A minibinder against an Mth938-like domain

The starting design was a 69-residue minibinder that laid two helices and a loop against an Mth938-like domain-containing protein from Pseudomonadota. All structures and binding outcomes described here came from prediction, and none was measured.

Target sequence: MGMQITQHKPDTPFVIRGYDERSVRLPERELTASFILSAEQLIEDWPPRQVTDLTLDSLAPVFERQPEVVILATGARAIFPRAQLRAEFGSRGIGLEVMAIGAACRTFNVLVSEGRRAVIAVLFP

Starting binder sequence: QRERDSLETVYRFARSWGVAPSELRGEPPFNRFEDGRRRLSTREFVALLRAVQRIIERKQRARARRRRR

This is the structural model for those sequences.
């Protein structure tokens, strides 16, 4: 179990301040391992490192947030999960969008600014 | 009540990244949102953002190529 869960205060949602191929910067910290982020919650040290590591179990924290949409950042370019896993998003009524890290971070910030229930999940090797 | 605000948010985001509205008008799905107001679903909103991201990335690649010449 290596995951760290941080809840956010209601009136200061998480906002991504910067990114590159190896890191994502939030206020007061820099993330270099895979993570899951919403406006209210950060899960650090998320175990998957690449798309093929994803399982229903590893995605449980994402599904538990009941988001409208999940932005999955798979590194330098979009790499789609297996059809079986993609179907799990559909069966739950959750949108799945797969993007490179830059597009993912920019998209997440705009969704949060609009009050949309979004999760970004970032895979780092 | 938020329909016009959502589209304006997309255009504002695009402008902040150097993408003018004229660059978007012919891009799907923008070419289907010109008539009347309507509420944007999160799916529709993300689709518009993806179109903007494609143009941002195109511009970033073009800039990188110019610096190498």
């Amino acid at each position: 179990m290596g995951m760290q869960i941080t809840q956010h205060k209601p009136d200061t949602p998480f906002v991504i301040r910067g990114y590159d191929e190896r890191s994502v910067r939030l206020p007061e910290r820099e993330l270099t391992a895979s993570f899951i982020l919403s406006a209210e919650q950060l899960i650090e040290d998320w175990p998957p490192r690449q798309v093929t590591d994803l399982t229903l179990d590893s995605l449980a924290p994402v599904f538990e947030r009941q988001p409208e949409v999940v932005i999955l950042a798979t590194g330098a370019r979009a790499i789609f999960p297996r059809a079986q896993l993609r179907a799990e998003f559909g069966s739950r009524g959750i949108g799945l969008e797969v993007m490179a890290i830059g597009a993912a971070c920019r998209t997440f910030n705009v969704l949060v600014s609009e009050g949309r229930r979004a999760v970004i999940a970032v895979l780092f090797p | 009540q938020r329909e016009r605000d959502s589209l304006e948010t997309v255009y504002r985001f695009a402008r902040s990244w150097g993408v003018a509205p004229s660059e978007l008008r012919g891009e799907p799905p923008f070419n289907r949102f010109e008539d009347g107001r309507r509420r944007l679903s999160t799916r529709e909103f993300v689709a518009l953002l993806r179109a903007v991201q494609r143009i941002i990335e195109r511009k970033q690649r073009a800039r990188a190529r110019r610096r190498r010449r």

The binder's second helix made most of the contacts. Its T42 hydrogen-bonded to target E68 and R116, while F45, V46 and L49 covered a nonpolar patch formed by target V69, V110 and L111. Further along, binder R50 paired with target E97, Q53 hydrogen-bonded to A103, R106 and T107, and E57 paired with R106. From the first helix, S6 and T9 reached target E114, and F13 and W17 rested against R106. Each new design was built on the best so far, called the baseline, and compared with it.

The first design carried E57D, which appeared neutral for predicted binding. Aspartate is one carbon shorter than glutamate but has the same charge, and from the second helix it still formed the salt bridge with target R106. Binder Q53 lost its hydrogen bond to the backbone of target A103 at no evident cost. The starting design remained the baseline.

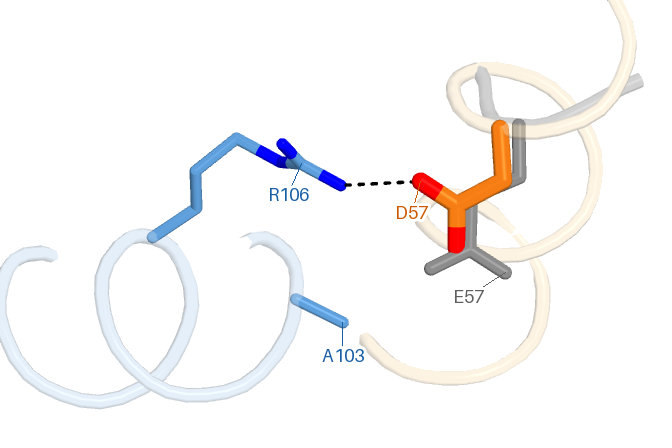
E57D is shown near target A103 and R106, with the old side chain gray, the new one orange and target residues blue. Each close-up shows one of several predicted models, with close polar atoms joined by dashes; the description keeps to bonds found in a majority of the models.

For D5K/S6I/F45Y, the predicted binding outlook was negative. Binder S6 had hydrogen-bonded to target E114 and R116, and isoleucine, lacking a hydroxyl, only grazed them. Y45 stayed against target V110, L111 and E114 but left R116, while K5, in the leading loop, gave up a marginal contact with E114. The lost hydrogen bonds or the hydroxyl added beside a nonpolar patch could each have contributed. The substitutions were dropped.

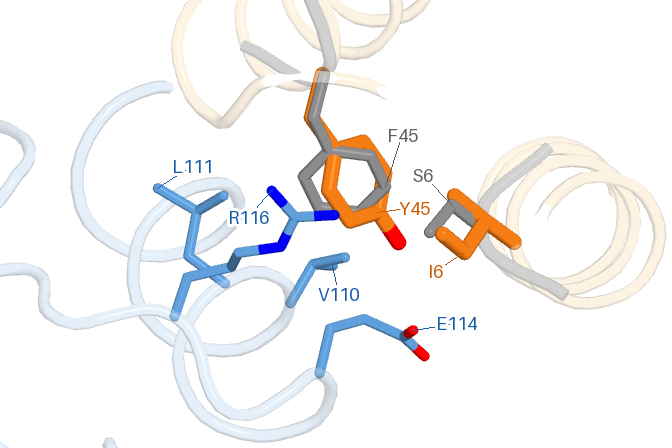
F45Y and S6I are shown with target V110, L111, E114 and R116.

L40F/F45M/V46E was expected to weaken the complex greatly and was discarded. No reliable bound arrangement emerged, so the new contacts could not be read. Previously, the backbone of binder loop residue L40 had bonded to target R116, F45 had covered V110 and L111, and V46 had touched V69, E97 and L111. A glutamate at 46 would put negative charge among nonpolar groups and beside the acidic E97, a plausible but unisolated cause.

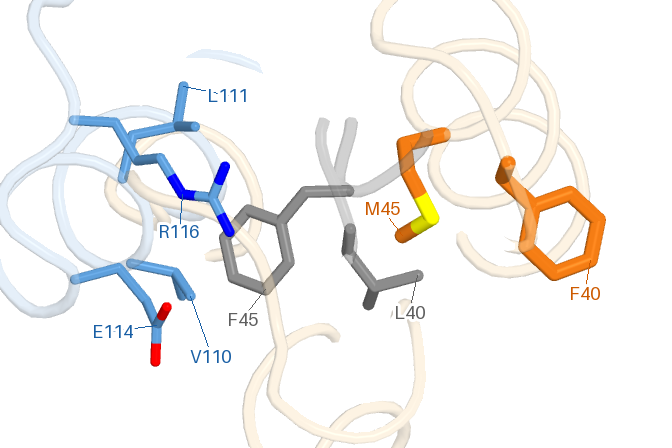
F45M and L40F are shown with target V110, L111, E114 and R116, with the variant laid onto the earlier design's pose.

Introducing S6V/T42A/I56W lowered the predicted affinity. Binder A42 still touched target E68 and V69, but without threonine's hydroxyl the hydrogen bonds to E68 and R116 disappeared. V6 likewise lost the serine's bonds to target E114 and R116. The bulky W56 found no stable contact where isoleucine had brushed R106, and binder Q53 lost part of its hold on A103 and R106. The result suggested that the small hydroxyl side chains were useful, although their share was uncertain. The baseline stood.

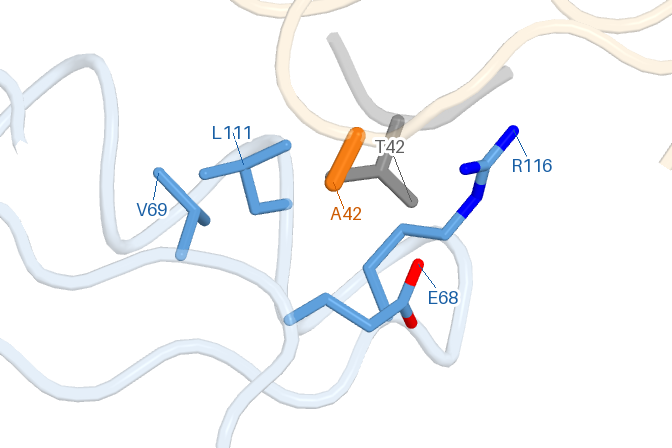
T42A is shown with target E68, V69, L111 and R116.

With Q53F alone, the modelled binder was likely looser than the baseline. Phenylalanine still lay against target A103 and R106, but it could not replace the amide's hydrogen bonds to the A103 backbone, R106 and T107. This part of the target evidently favored a polar partner over added nonpolar surface, and glutamine was retained.

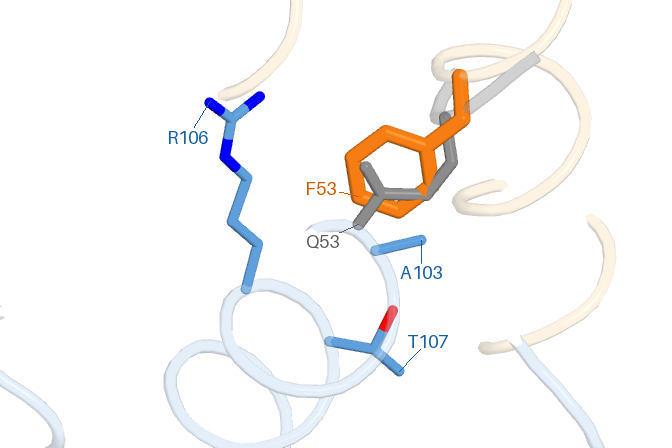
Q53F is shown with target A103, R106 and T107.

F13L/F45L/R50Y appeared to make little difference to predicted binding. The smaller binder L13 kept target V110 but lost R106, and L45 kept L111, E114 and R116 but lost V110, which binder W17 now touched. Y50 exchanged the salt bridge with target E97 for a hydrogen bond and stayed against M99, while the bond to the V98 backbone was lost. Such rearrangements may have offset one another, and the design was not adopted.

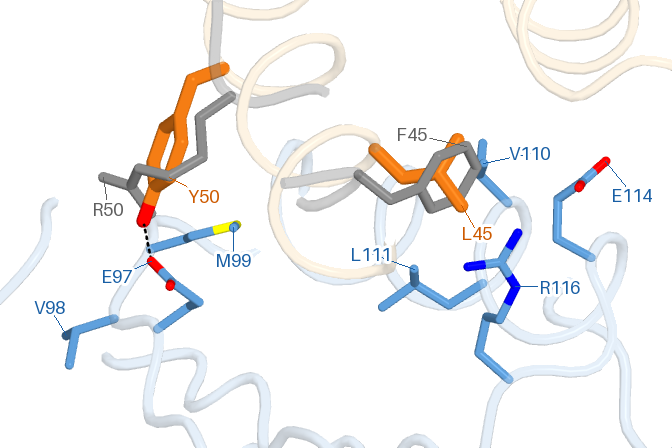
F45L and R50Y are shown with target E97, V98, M99, V110, L111, E114 and R116.

The computed outlook for Q60M was likely neutral. Binder position 60 lay far along the second helix, where glutamine and methionine alike only skimmed target R106. Exchanging a polar side chain for a nonpolar one seemed to matter little with so slight a contact, and the baseline was unchanged.

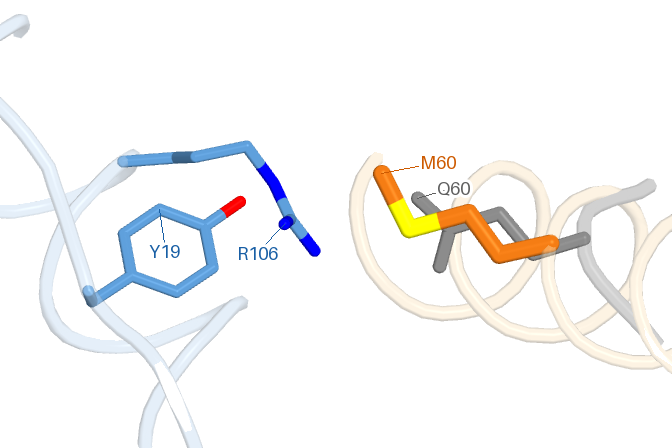
Q60M is shown with target Y19 and R106.

Q53N was expected to strengthen the complex. Asparagine kept the amide on a shorter side chain, preserving the hydrogen bonds to target R106 and T107 and the contact with A103. It gave up the bond to the A103 backbone and the packing against R106, while binder L49 gained contact with T107. The shorter, less flexible side chain may have placed its amide at lower cost or let the helix settle more snugly. This design became the baseline.

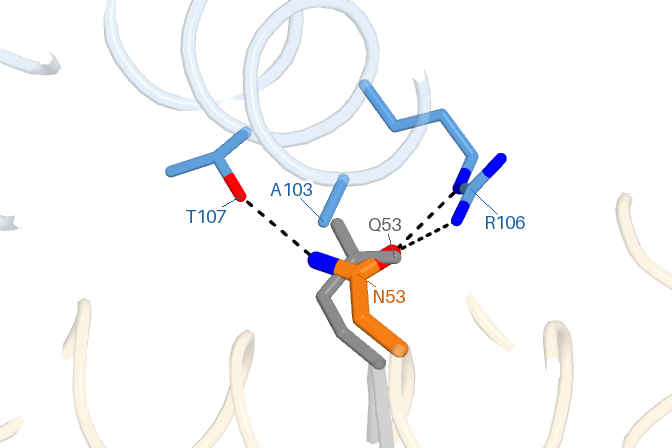
Q53N is shown with target A103, R106 and T107.

Introducing Q1M/E34R/A47E kept the predicted affinity about where it was. Binder positions 1 and 34 lay in loops and 47 in the second helix, and none held a lasting target contact before or after. Even a charge reversal and an added charge were accommodated there, but the substitutions were not carried forward.

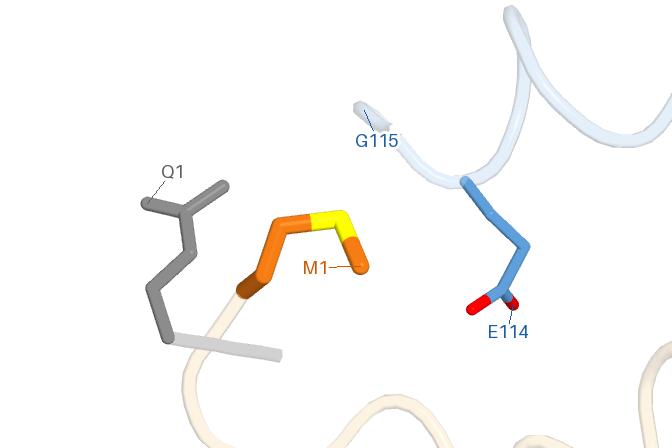
Q1M is shown with target E114 and G115, with the old binder laid onto the new pose.

The N53Q/I56P/Q60K binder was predicted to be looser than the baseline. The restored glutamine bonded only to target T107, P56 lost the contact isoleucine had made with R106, and K60 had no persistent partner. The salt bridge from binder E57 to R106 also vanished, and new bonds from binder S16 to R106 did not make up the difference. Proline lacks the backbone NH that a helix needs and may have distorted this stretch, but the design also undid the favorable Q53N. It was set aside.

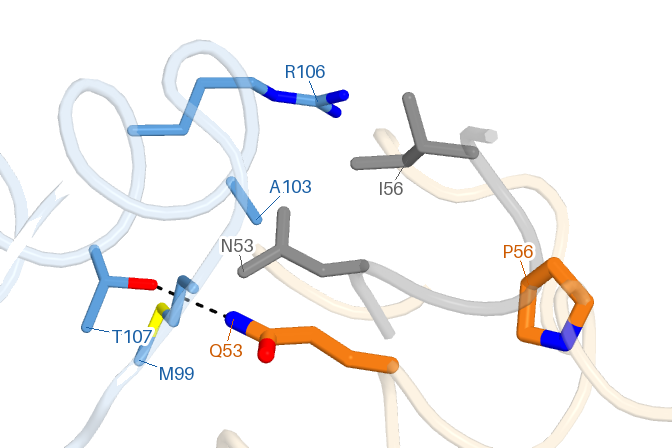
N53Q and I56P are shown with target M99, A103, R106 and T107.

R4G appeared neutral in the binding prediction. In this baseline the arginine, in the binder's leading loop, had no stable target contact, and glycine made none either. Binder T42 stopped packing against target R116 without apparent penalty. Arginine stayed in place.

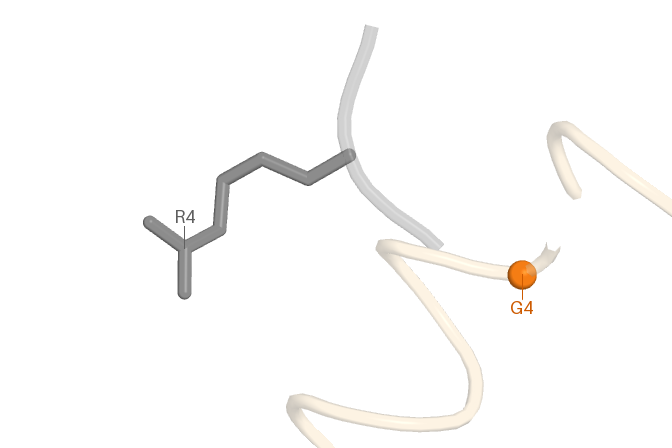
R4G is shown with the old binder laid onto the new pose and no target residue close enough to be drawn.

For F13L/R50E/I56F, the predicted outlook was strongly negative. Binder R50 had formed a salt bridge with target E97 and bonded to the V98 backbone, whereas E50 kept only the M99 contact and brought a like charge close to E97. L13 again lost target R106, F56 touched R106 as isoleucine had, and binder S6 and T9 lost hydrogen bonds to R116 and E114, respectively. Because F13L had been tolerated in an earlier combination, repulsion at position 50 was the likeliest explanation, though it was not tested alone. The design was rejected.

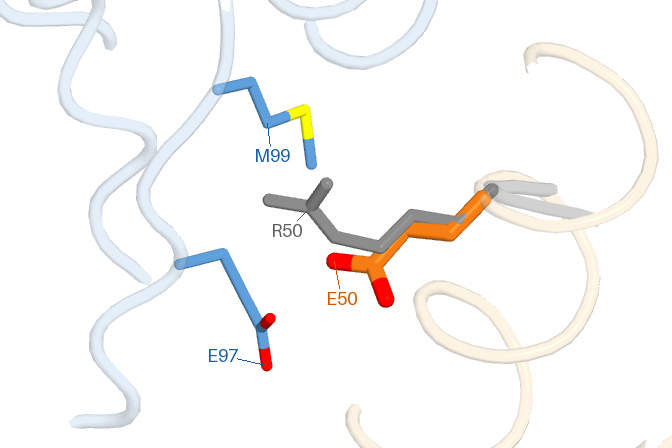
R50E is shown with target E97 and M99, with the old binder laid onto the new pose.

E3P was expected to leave the complex essentially unchanged. Neither residue engaged the target, and a proline in the leading loop was presumably easier to accommodate than one within an interface helix. The Q53N design remained the baseline.

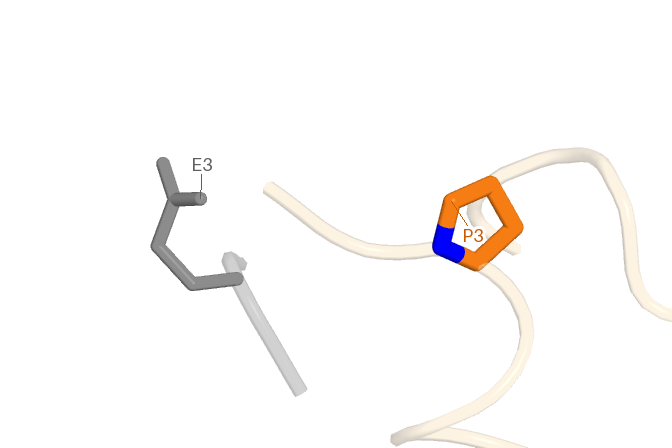
E3P is shown with the old binder laid onto the new pose and no target residue close enough to be drawn.

Introducing E57D, now alongside N53, kept the predicted affinity level. As before, the shorter acid maintained the salt bridge with target R106, suggesting that either length could deliver the charge. The substitution was not taken up.

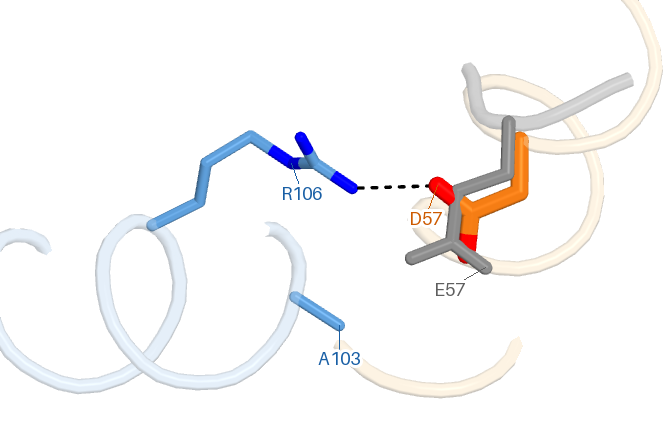
E57D is shown with target A103 and R106.

With R2K/F45Y/R50K, the computed binding was likely looser than the baseline's. Binder K50 kept the salt bridge with target E97 but lost arginine's bond to the V98 backbone and its packing on M99. Y45 touched the same residues as phenylalanine, and K2 no longer placed a positive charge near target R116. Lysine's narrower set of contacts offered one explanation, although tyrosine at 45 had now appeared in two designs predicted to be weaker. None of the substitutions was kept.

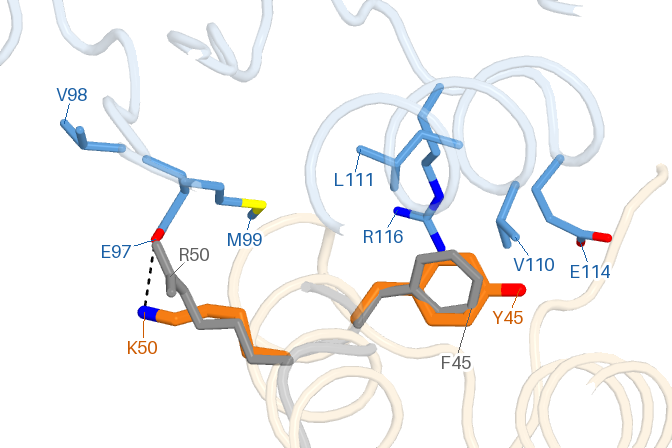
F45Y and R50K are shown with target E97, V98, M99, V110, L111, E114 and R116.

Q1V/R2A/F45Q appeared roughly neutral for predicted binding. Binder Q45 lost target V110 but stayed against L111, E114 and R116, and it added a hydrogen bond to R116. V1 made no lasting contact, and A2 removed the like charge near R116. These polar adjustments may have compensated for the missing ring, since position 45 bordered charged as well as nonpolar residues. The baseline did not change.

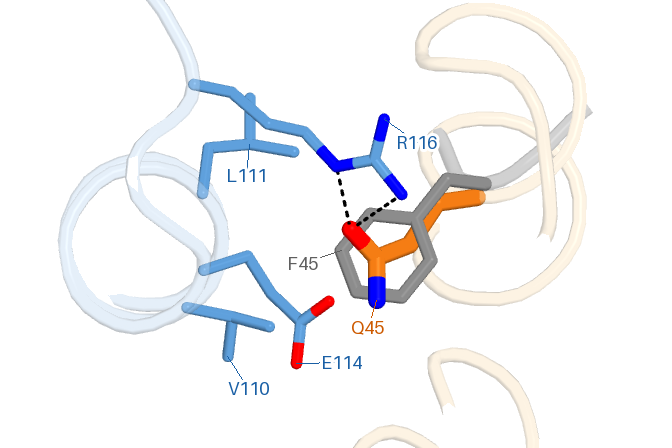
F45Q is shown with target V110, L111, E114 and R116.

The modelled outlook for F45V/L49T/R50F was likely neutral. Binder V45 retained only target L111, T49 kept V110 but lost T107, and F50 gave up all of arginine's stable contacts with E97, V98 and M99. The contacts did not explain why so much loss cost so little. The design was not adopted, but it showed that the prediction could tolerate losing the E97 salt bridge.

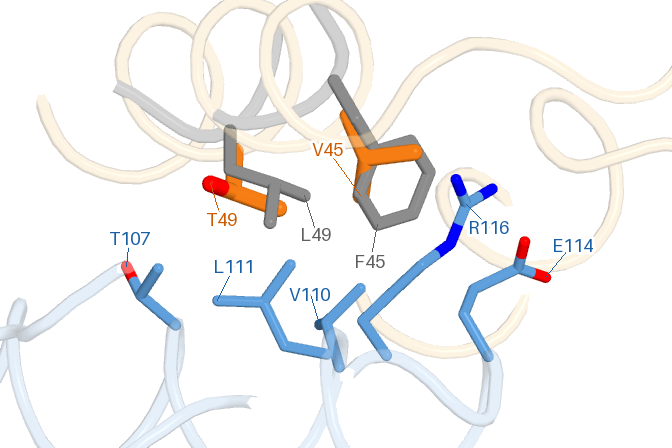
F45V and L49T are shown with target T107, V110, L111, E114 and R116.

Q1M/V10A/E57D was expected to strengthen the complex, and it became the baseline. Binder D57 preserved the salt bridge with target R106, while positions 1 and 10 had no stable target contact before or after. The gains lay elsewhere: binder R4 bonded to the backbone of target S113 and packed against E114, and binder R39 bonded to the E114 backbone. Binder T42 lost its packing on R116, and L49 its contact with T107. A smaller residue at 10 may have shifted the first helix and nearby loops, but V10A was never tested alone, so the improvement belonged to the combination.

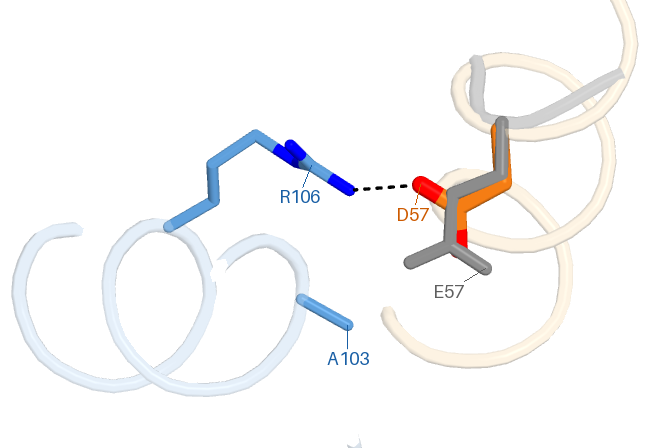
E57D is shown with target A103 and R106.

This design was the best overall. It differed from the start by Q1M/V10A/Q53N/E57D and was predicted to bind far better, with a confidently modelled interface.

Final binder sequence: MRERDSLETAYRFARSWGVAPSELRGEPPFNRFEDGRRRLSTREFVALLRAVNRIIDRKQRARARRRRR

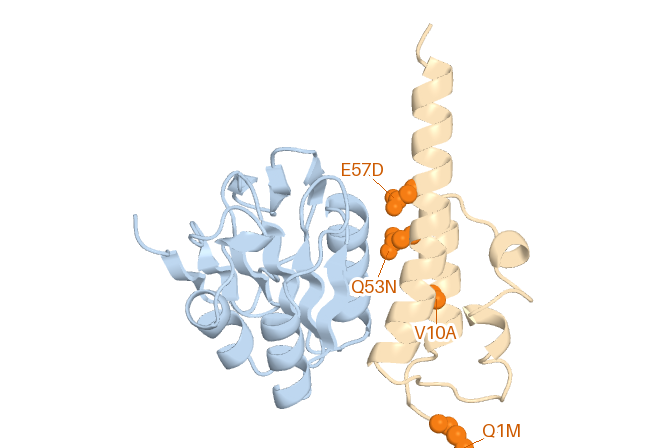
The whole final complex is shown with the target pale blue, the binder pale orange and the side chains that differ from the start as orange spheres.

The predictions favored a binder with a nonpolar center and well-matched polar groups around it. The clearest preference was for a short amide at binder position 53, facing target R106 and T107, where asparagine surpassed glutamine and phenylalanine fell short. Either acid served at 57 opposite R106. The best design kept small hydroxyl side chains at 6, 9 and 42 for target E68, E114 and R116, and arginines at 4 and 39 reached the target backbone at S113 and E114. Its F13, F45, V46 and L49 covered target V110 and L111, although smaller residues at 13, 45 and 49 were tolerated in combinations. Arginine at 50 suited target E97 without being indispensable.

Beyond an aromatic ring at 53, the warnings all came from combined substitutions and were less certain. The predictions argued most strongly against acids at binder positions 46 and 50, near target E97. They also cast doubt on proline within the second helix, loss of the hydroxyls at 6 and 42, tyrosine at 45 and lysine at 50.